# A helical minibinder against a Brevibacillus cell wall hydrolase

An exposed glutamate, flanked by a tyrosine and a proline, marks this site on a Brevibacillus cell wall hydrolase. A 77-residue minibinder lies across it on two helices. All structures and binding effects here are computed, and none is measured.

Target: MAYPYGEPLENYDELEGRDSVDLLARIIYAEASTESKEGKRGVAFVIQNRKELVRNKAPHHKEFGKKATFESVILHPGQFNGAESDQMLKPVLKSKAWKDSLDIAQNLSDQDNPIGTCLWFNGVKVFQKNTTSNEKYYTGWGGKAKIVEREDIGDHVFFRVEGYSVTK

Starting binder: SVDDFVMLLLRSMHGFRSLLARAAKAIRDFADSSSDSDRRRQALSRLKFVLKRLFAQFKIMVEDMRELMEEMERSSQ

That glutamate, the target's Glu84, sits between the binder's Arg22 on helix 1 and Arg53 on helix 2. Each round mutates the parent, the best binder so far.

## 1. Leu10Ile/Lys52Ile

Leu10 on helix 1 grazes the target's Trp141, while Lys52 on helix 2 pairs with its Glu16. Predicted binding comes out far weaker than the parent's, with no reliable pose. Two β-branched residues may strain the helices, besides costing a salt bridge.

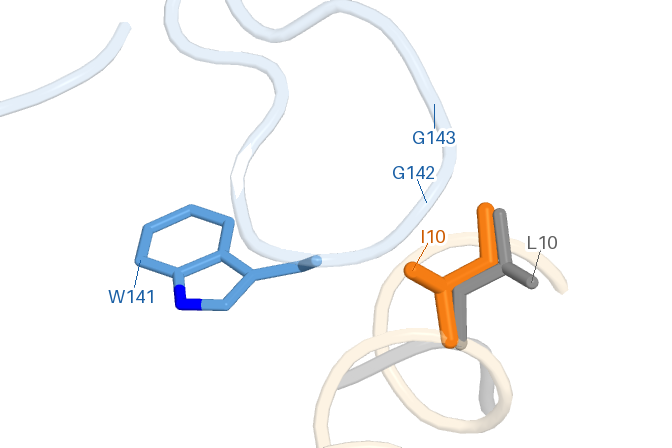
Leu10Ile beside target Trp141, Gly142 and Gly143, with the old side chain gray, the new orange and target residues blue. These views use one predicted model apiece and draw its polar contacts as dashes; the discussion ignores those that don't recur across predictions.

## 2. His14Met/Arg22Tyr/Ile60Asn

His14 hydrogen-bonds to the target's Gly140 backbone, Arg22 engages its Asn81 and Glu84, and Ile60 brushes its Pro77. The prediction is a large regression, without a credible complex. Tyrosine cannot replace arginine's charge, which is one plausible cause.

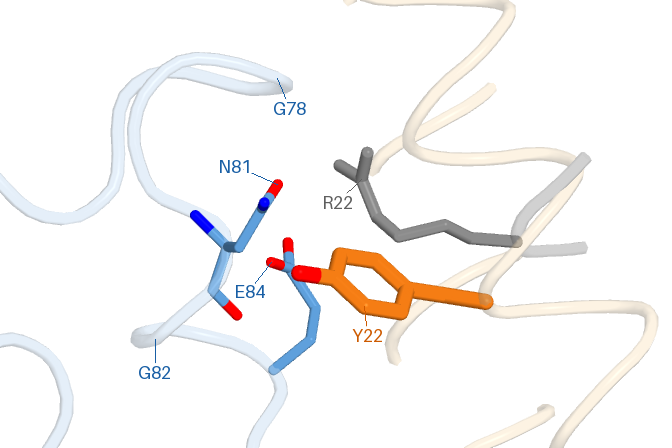
Arg22Tyr near target Asn81 and Glu84.

## 3. Leu10Thr/Phe49Leu/Gln57Tyr

Phe49 rests against the target's Tyr12 and Glu84, whereas Leu10 and Gln57 are peripheral. This form is predicted to grip far less tightly, and its placement is uncertain. Leucine may fill the aromatic ring's space poorly.

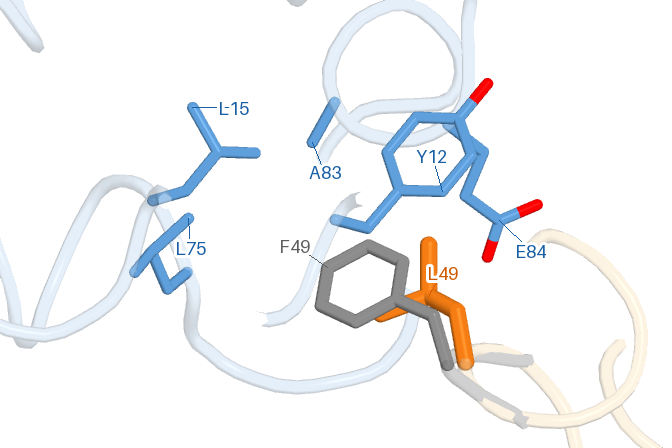
Phe49Leu near target Tyr12 and Glu84.

## 4. His14Phe/Leu19Ala/Arg53Gln

His14 leans on the target's Trp141, Leu19 covers its Pro77 and Gly78, and Arg53 links its Leu75 backbone to Glu84. Given these mutations, the binder is expected to bind far worse. No dependable pose emerges, perhaps because charge, hydrogen bonding and hydrophobic cover shrink together.

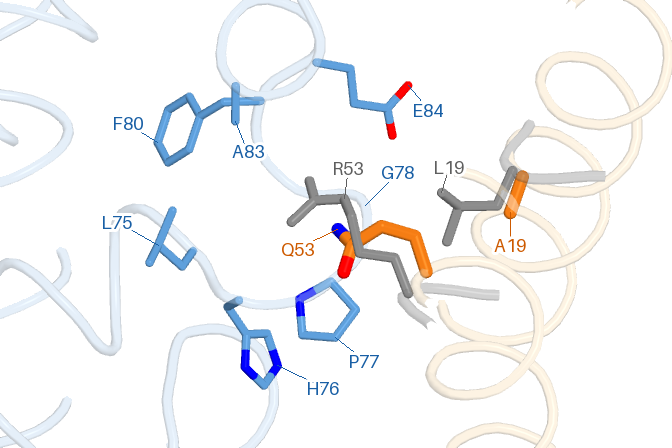
Arg53Gln and Leu19Ala around target Leu75, Pro77 and Glu84.

## 5. Ser45Trp/Arg53Val/Ala56Ile

Along helix 2, Ser45 hydrogen-bonds to the target's Asn11 and Tyr12, while Arg53 and Ala56 meet its Pro77. Computed binding is much weaker, and docking is unresolved. Valine cannot pair with target Glu84, and the enlarged side chains may crowd the interface.

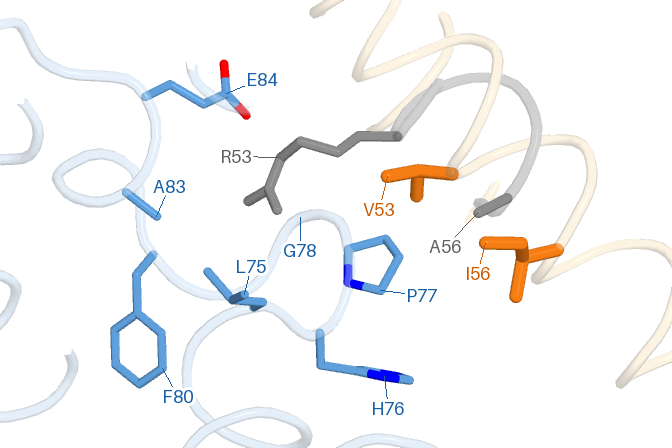
Arg53Val and Ala56Ile around target Pro77 and Glu84.

## 6. Arg41His/Lys52Val

Arg41 just reaches the target's Glu10, and Lys52 pairs with its Glu16. The model shows a steep decline and no trustworthy pose. Removing two positive charges beside an acidic stretch could matter, though these contacts hardly explain so large a loss.

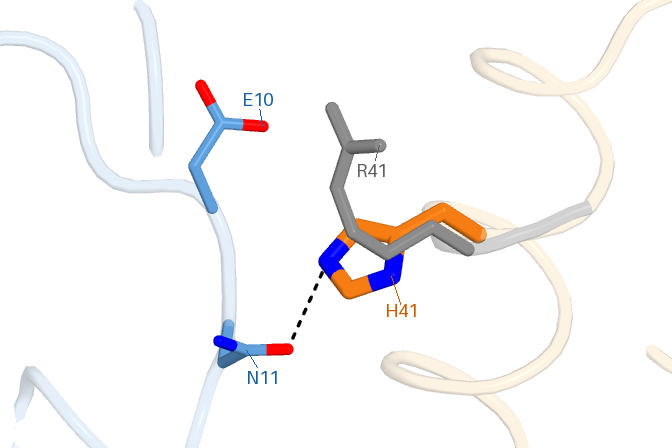
Arg41His near target Glu10 and Asn11.

## 7. Leu10Asn/Leu19Gly/Arg22Lys

On helix 1, Leu10 skirts the target's Trp141, Leu19 covers its Pro77, and Arg22 bridges its Asn81 and Glu84. The predicted grip is far looser, with no settled position. Lysine keeps the charge but not arginine's hydrogen-bonding geometry, and trading leucines for asparagine and glycine may destabilize the helix.

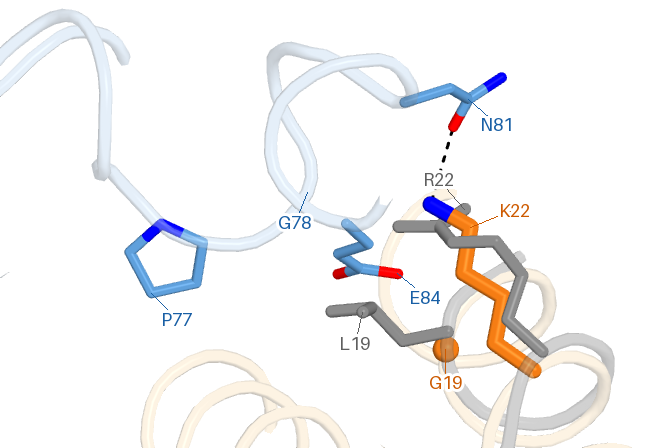
Arg22Lys and Leu19Gly near target Pro77, Asn81 and Glu84.

## 8. His14Val/Leu19Met/Arg46Asn

His14 and Leu19 touch the target's Trp141 and Pro77 respectively, while Arg46 ties together its Tyr12, Glu84 backbone and Asp86. This variant is expected to bind much worse and finds no convincing pose. Asparagine is probably too short for arginine's network, and valine forfeits histidine's hydrogen bond.

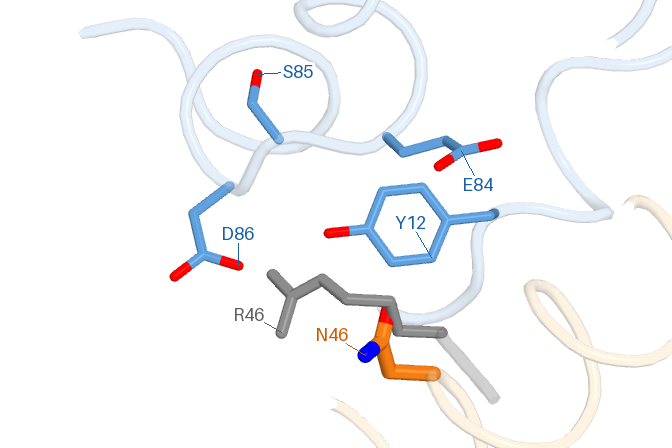
Arg46Asn near target Tyr12, Glu84 and Asp86.

## 9. Arg11Gln/Gln42Asn

Arg11 pairs with the target's Glu63 and lies against its Trp141 and Tyr164; Gln42 hydrogen-bonds to its Asp86. Predicted binding falls far below the parent's, leaving the pose undefined. Glutamine may offer those aromatic rings too little surface, and asparagine may fall short of the aspartate.

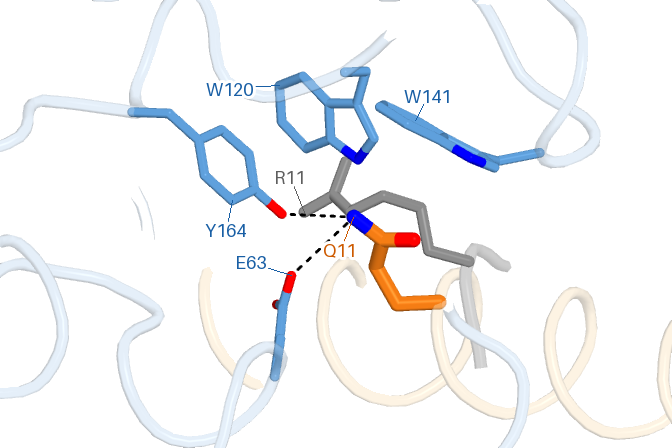
Arg11Gln among target Glu63, Trp120, Trp141 and Tyr164.

## 10. Ser45Phe/Val50His

Ser45 fits against the target's Asn11, and Val50 against its Glu84. The computed result is a major setback, with no believable complex. Both positions may be too confined for rings.

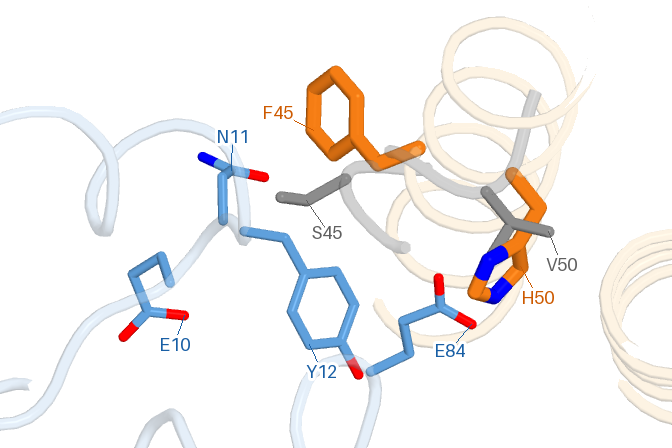
Ser45Phe and Val50His near target Asn11, Tyr12 and Glu84.

## 11. Gly15Asn/Leu44Lys

Neither Gly15 on helix 1 nor Leu44 on helix 2 makes steady contact with the target. This form is predicted to grip more tightly and becomes the parent.

Asn15 now touches the target's Gly78, which Leu19 releases, while Lys44 stays off the interface. Arg11 nestles against target Glu63, and Arg22 loses some packing with target Glu84 but keeps its salt bridge. Filling the space beside target Gly78 may help, although the two mutations are not tested separately.

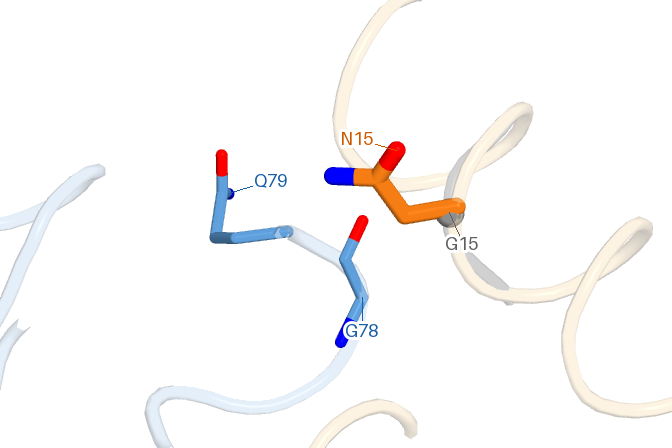
Gly15Asn beside target Gly78 and Gln79.

## 12. Asp4Ser/Leu8Val/Asp32Gly

Early in helix 1, Asp4 grazes the target's His60 and Leu8 touches its Glu63; Asp32 has no steady partner. With these mutations the binder is predicted to bind better, and all are carried forward.

Ser4 hydrogen-bonds to target His60, Val8 settles against the same residue, and Gly32 makes no lasting contact. Smaller side chains may seat the helix more snugly, and shedding negative charge may suit this acidic site.

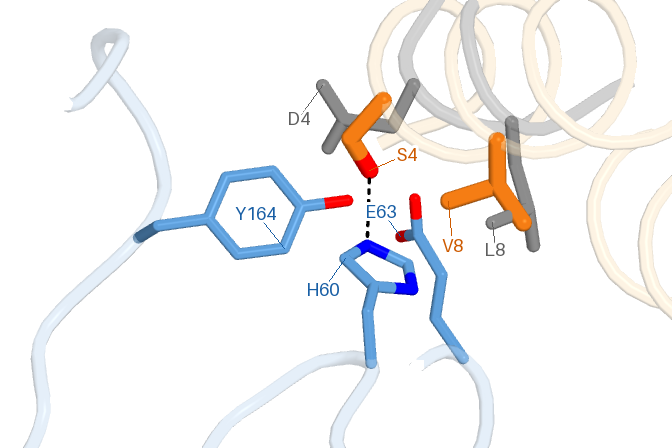
Leu8Val and Asp4Ser near target His60 and Glu63.

## 13. Val8Ala/Gln42Asp/Val50Lys

Val8 contacts the target's His60, Gln42 now only skims its Lys90, and Val50 abuts its Glu84. Modelled binding comes out far weaker than the parent's.

Lys50 gains a salt bridge to target Glu84, but Ala8 keeps only glancing contacts and Asp42 has no steady partner. Ser45 and Arg46 also lose their hydrogen bonds to target Tyr12. The new ion pair apparently cannot repay the disturbance around it.

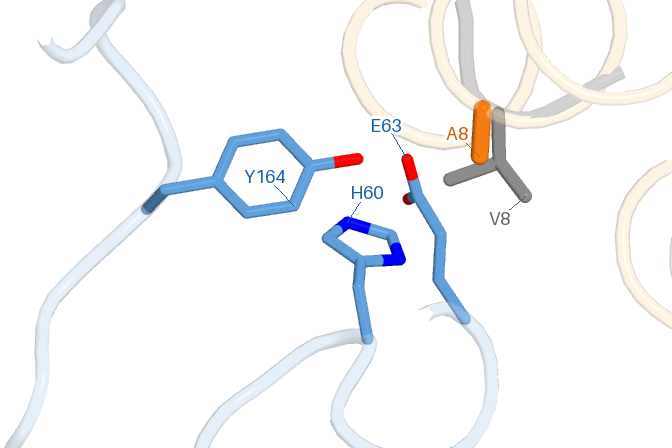
Val8Ala near target His60, Glu63 and Tyr164.

## 14. Arg11Asn/Arg22Tyr/Phe49Asp

Arg11 sits among the target's Glu63, Trp120, Trp141 and Tyr164, while Arg22 and Phe49 both meet its Glu84. The prediction is a severe regression, without a reliable pose. Two salt bridges are forfeited, and Asp49 would probably repel target Glu84.

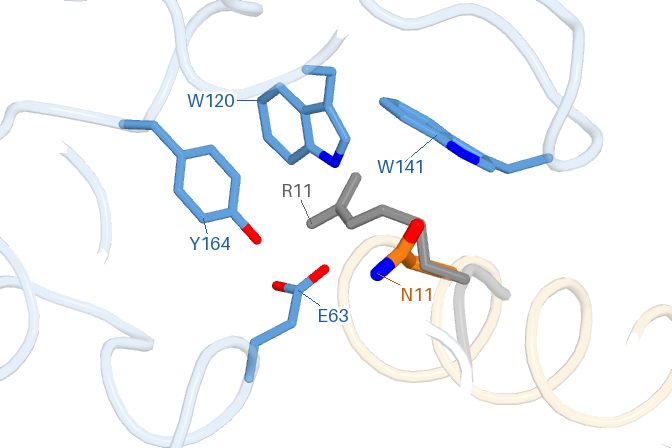
Arg11Asn, laid onto the parent's pose, among target Glu63, Trp120, Trp141 and Tyr164.

## 15. Met13Arg/Arg17Phe/Glu63Arg

Met13 and Arg17 on helix 1, and the binder's own Glu63 on helix 2, have no steady target contacts. The predicted grip tightens, making this the new parent.

Arg13 hydrogen-bonds to the target's Trp141 backbone, and Phe17 remains off the interface. Arg63 lies along target Lys62, which gains a salt bridge from binder Glu67, while Leu19 leaves target Pro77. The gain plausibly comes from extending the interface's edges, though no single mutation can be credited.

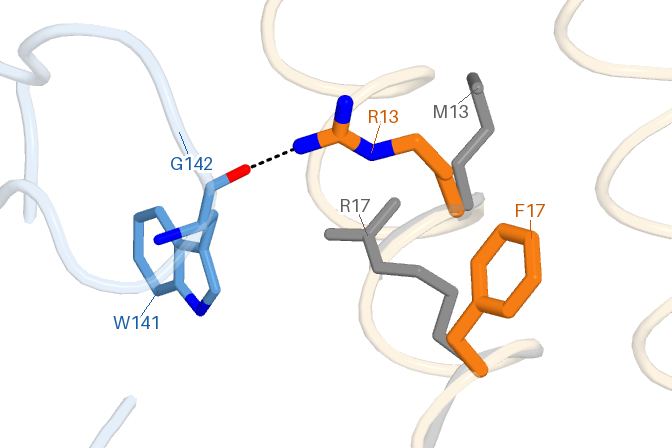
Met13Arg and Arg17Phe near target Trp141 and Gly142.

## 16. Arg22Tyr/Lys52His/Arg53Ile

Arg22 and Arg53 both pair with the target's Glu84, Arg53 also holds its Leu75 and Phe80 backbone, and Lys52 pairs with its Glu16. So mutated, the binder is expected to bind far worse, and no clear pose survives. Stripping both arginines from the central glutamate is the likeliest cause.

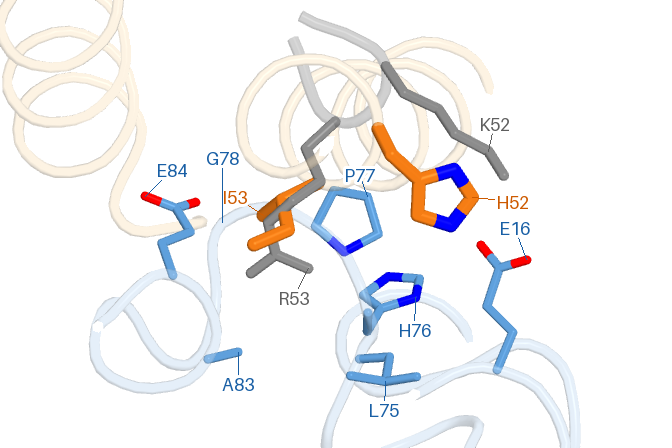
Arg53Ile and Lys52His, laid onto the parent's pose, near target Glu16, Pro77 and Glu84.

## 17. Phe5Asn/Arg11Tyr/Lys52His

Phe5 touches the target's His60, Arg11 occupies its aromatic cluster beside Glu63, and Lys52 pairs with its Glu16. Predicted binding comes out about equal, so the parent stays.

Tyr11 fits against the target's Glu63, Phe64, Trp120 and Trp141, and hydrogen-bonds to its Gln79 and Trp120. Asn5 only grazes target His60, and His52 has no steady partner. Binder Arg63 gains a salt bridge to target Glu63, but binder Asp64 comes unfavorably close to that acid, and Glu67 releases target Lys62. Gains and losses seem to cancel, suggesting that neither position 11 nor 52 strictly needs a charge.

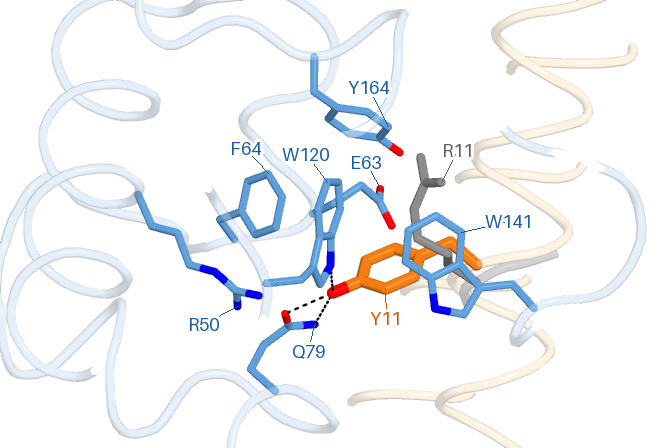
Arg11Tyr among target Glu63, Phe64, Gln79, Trp120 and Trp141.

## What this target wants from a binder

The best design comes from round 15 and carries Asp4Ser/Leu8Val/Met13Arg/Gly15Asn/Arg17Phe/Asp32Gly/Leu44Lys/Glu63Arg. It is predicted to bind far better than the starting binder, with a confidently modelled interface.

Final binder: SVDSFVMVLLRSRHNFFSLLARAAKAIRDFAGSSSDSDRRRQAKSRLKFVLKRLFAQFKIMVRDMRELMEEMERSSQ

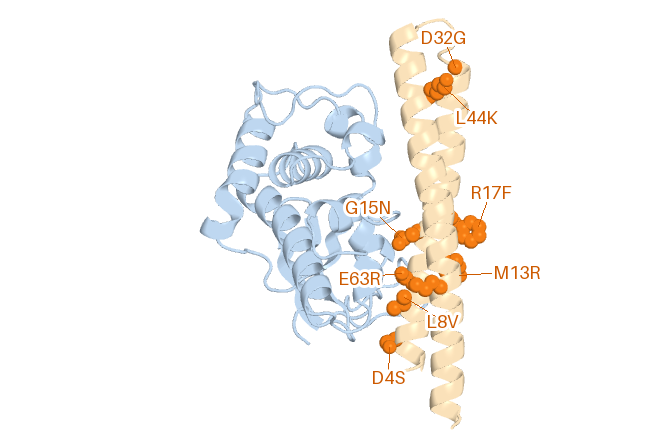
The final complex, with the target pale blue, the binder pale orange and side chains that differ from the start as orange spheres.

The predictions favor keeping the binder's Arg22, Arg46 and Arg53 around the target's Glu84 and Asp86, with aromatic Phe49 against its Tyr12. Binder positions 45, 50 and 56 seem to need compact side chains. Position 11 appears to want a large, flat, hydrogen-bonding side chain, arginine or tyrosine, for the target's tryptophans, with His14 bonding to the nearby backbone.

The predicted gains come with changes at the margins: Ser4 and Val8 at the target's His60, Asn15 at its Gly78, Arg13 at its Trp141 and Arg63 at its Lys62. The models argue against shortening the central arginines, crowding helix 2, replacing Leu10 or facing the target's Glu84 with an acid. Because every round combines mutations, each of these preferences remains an inference.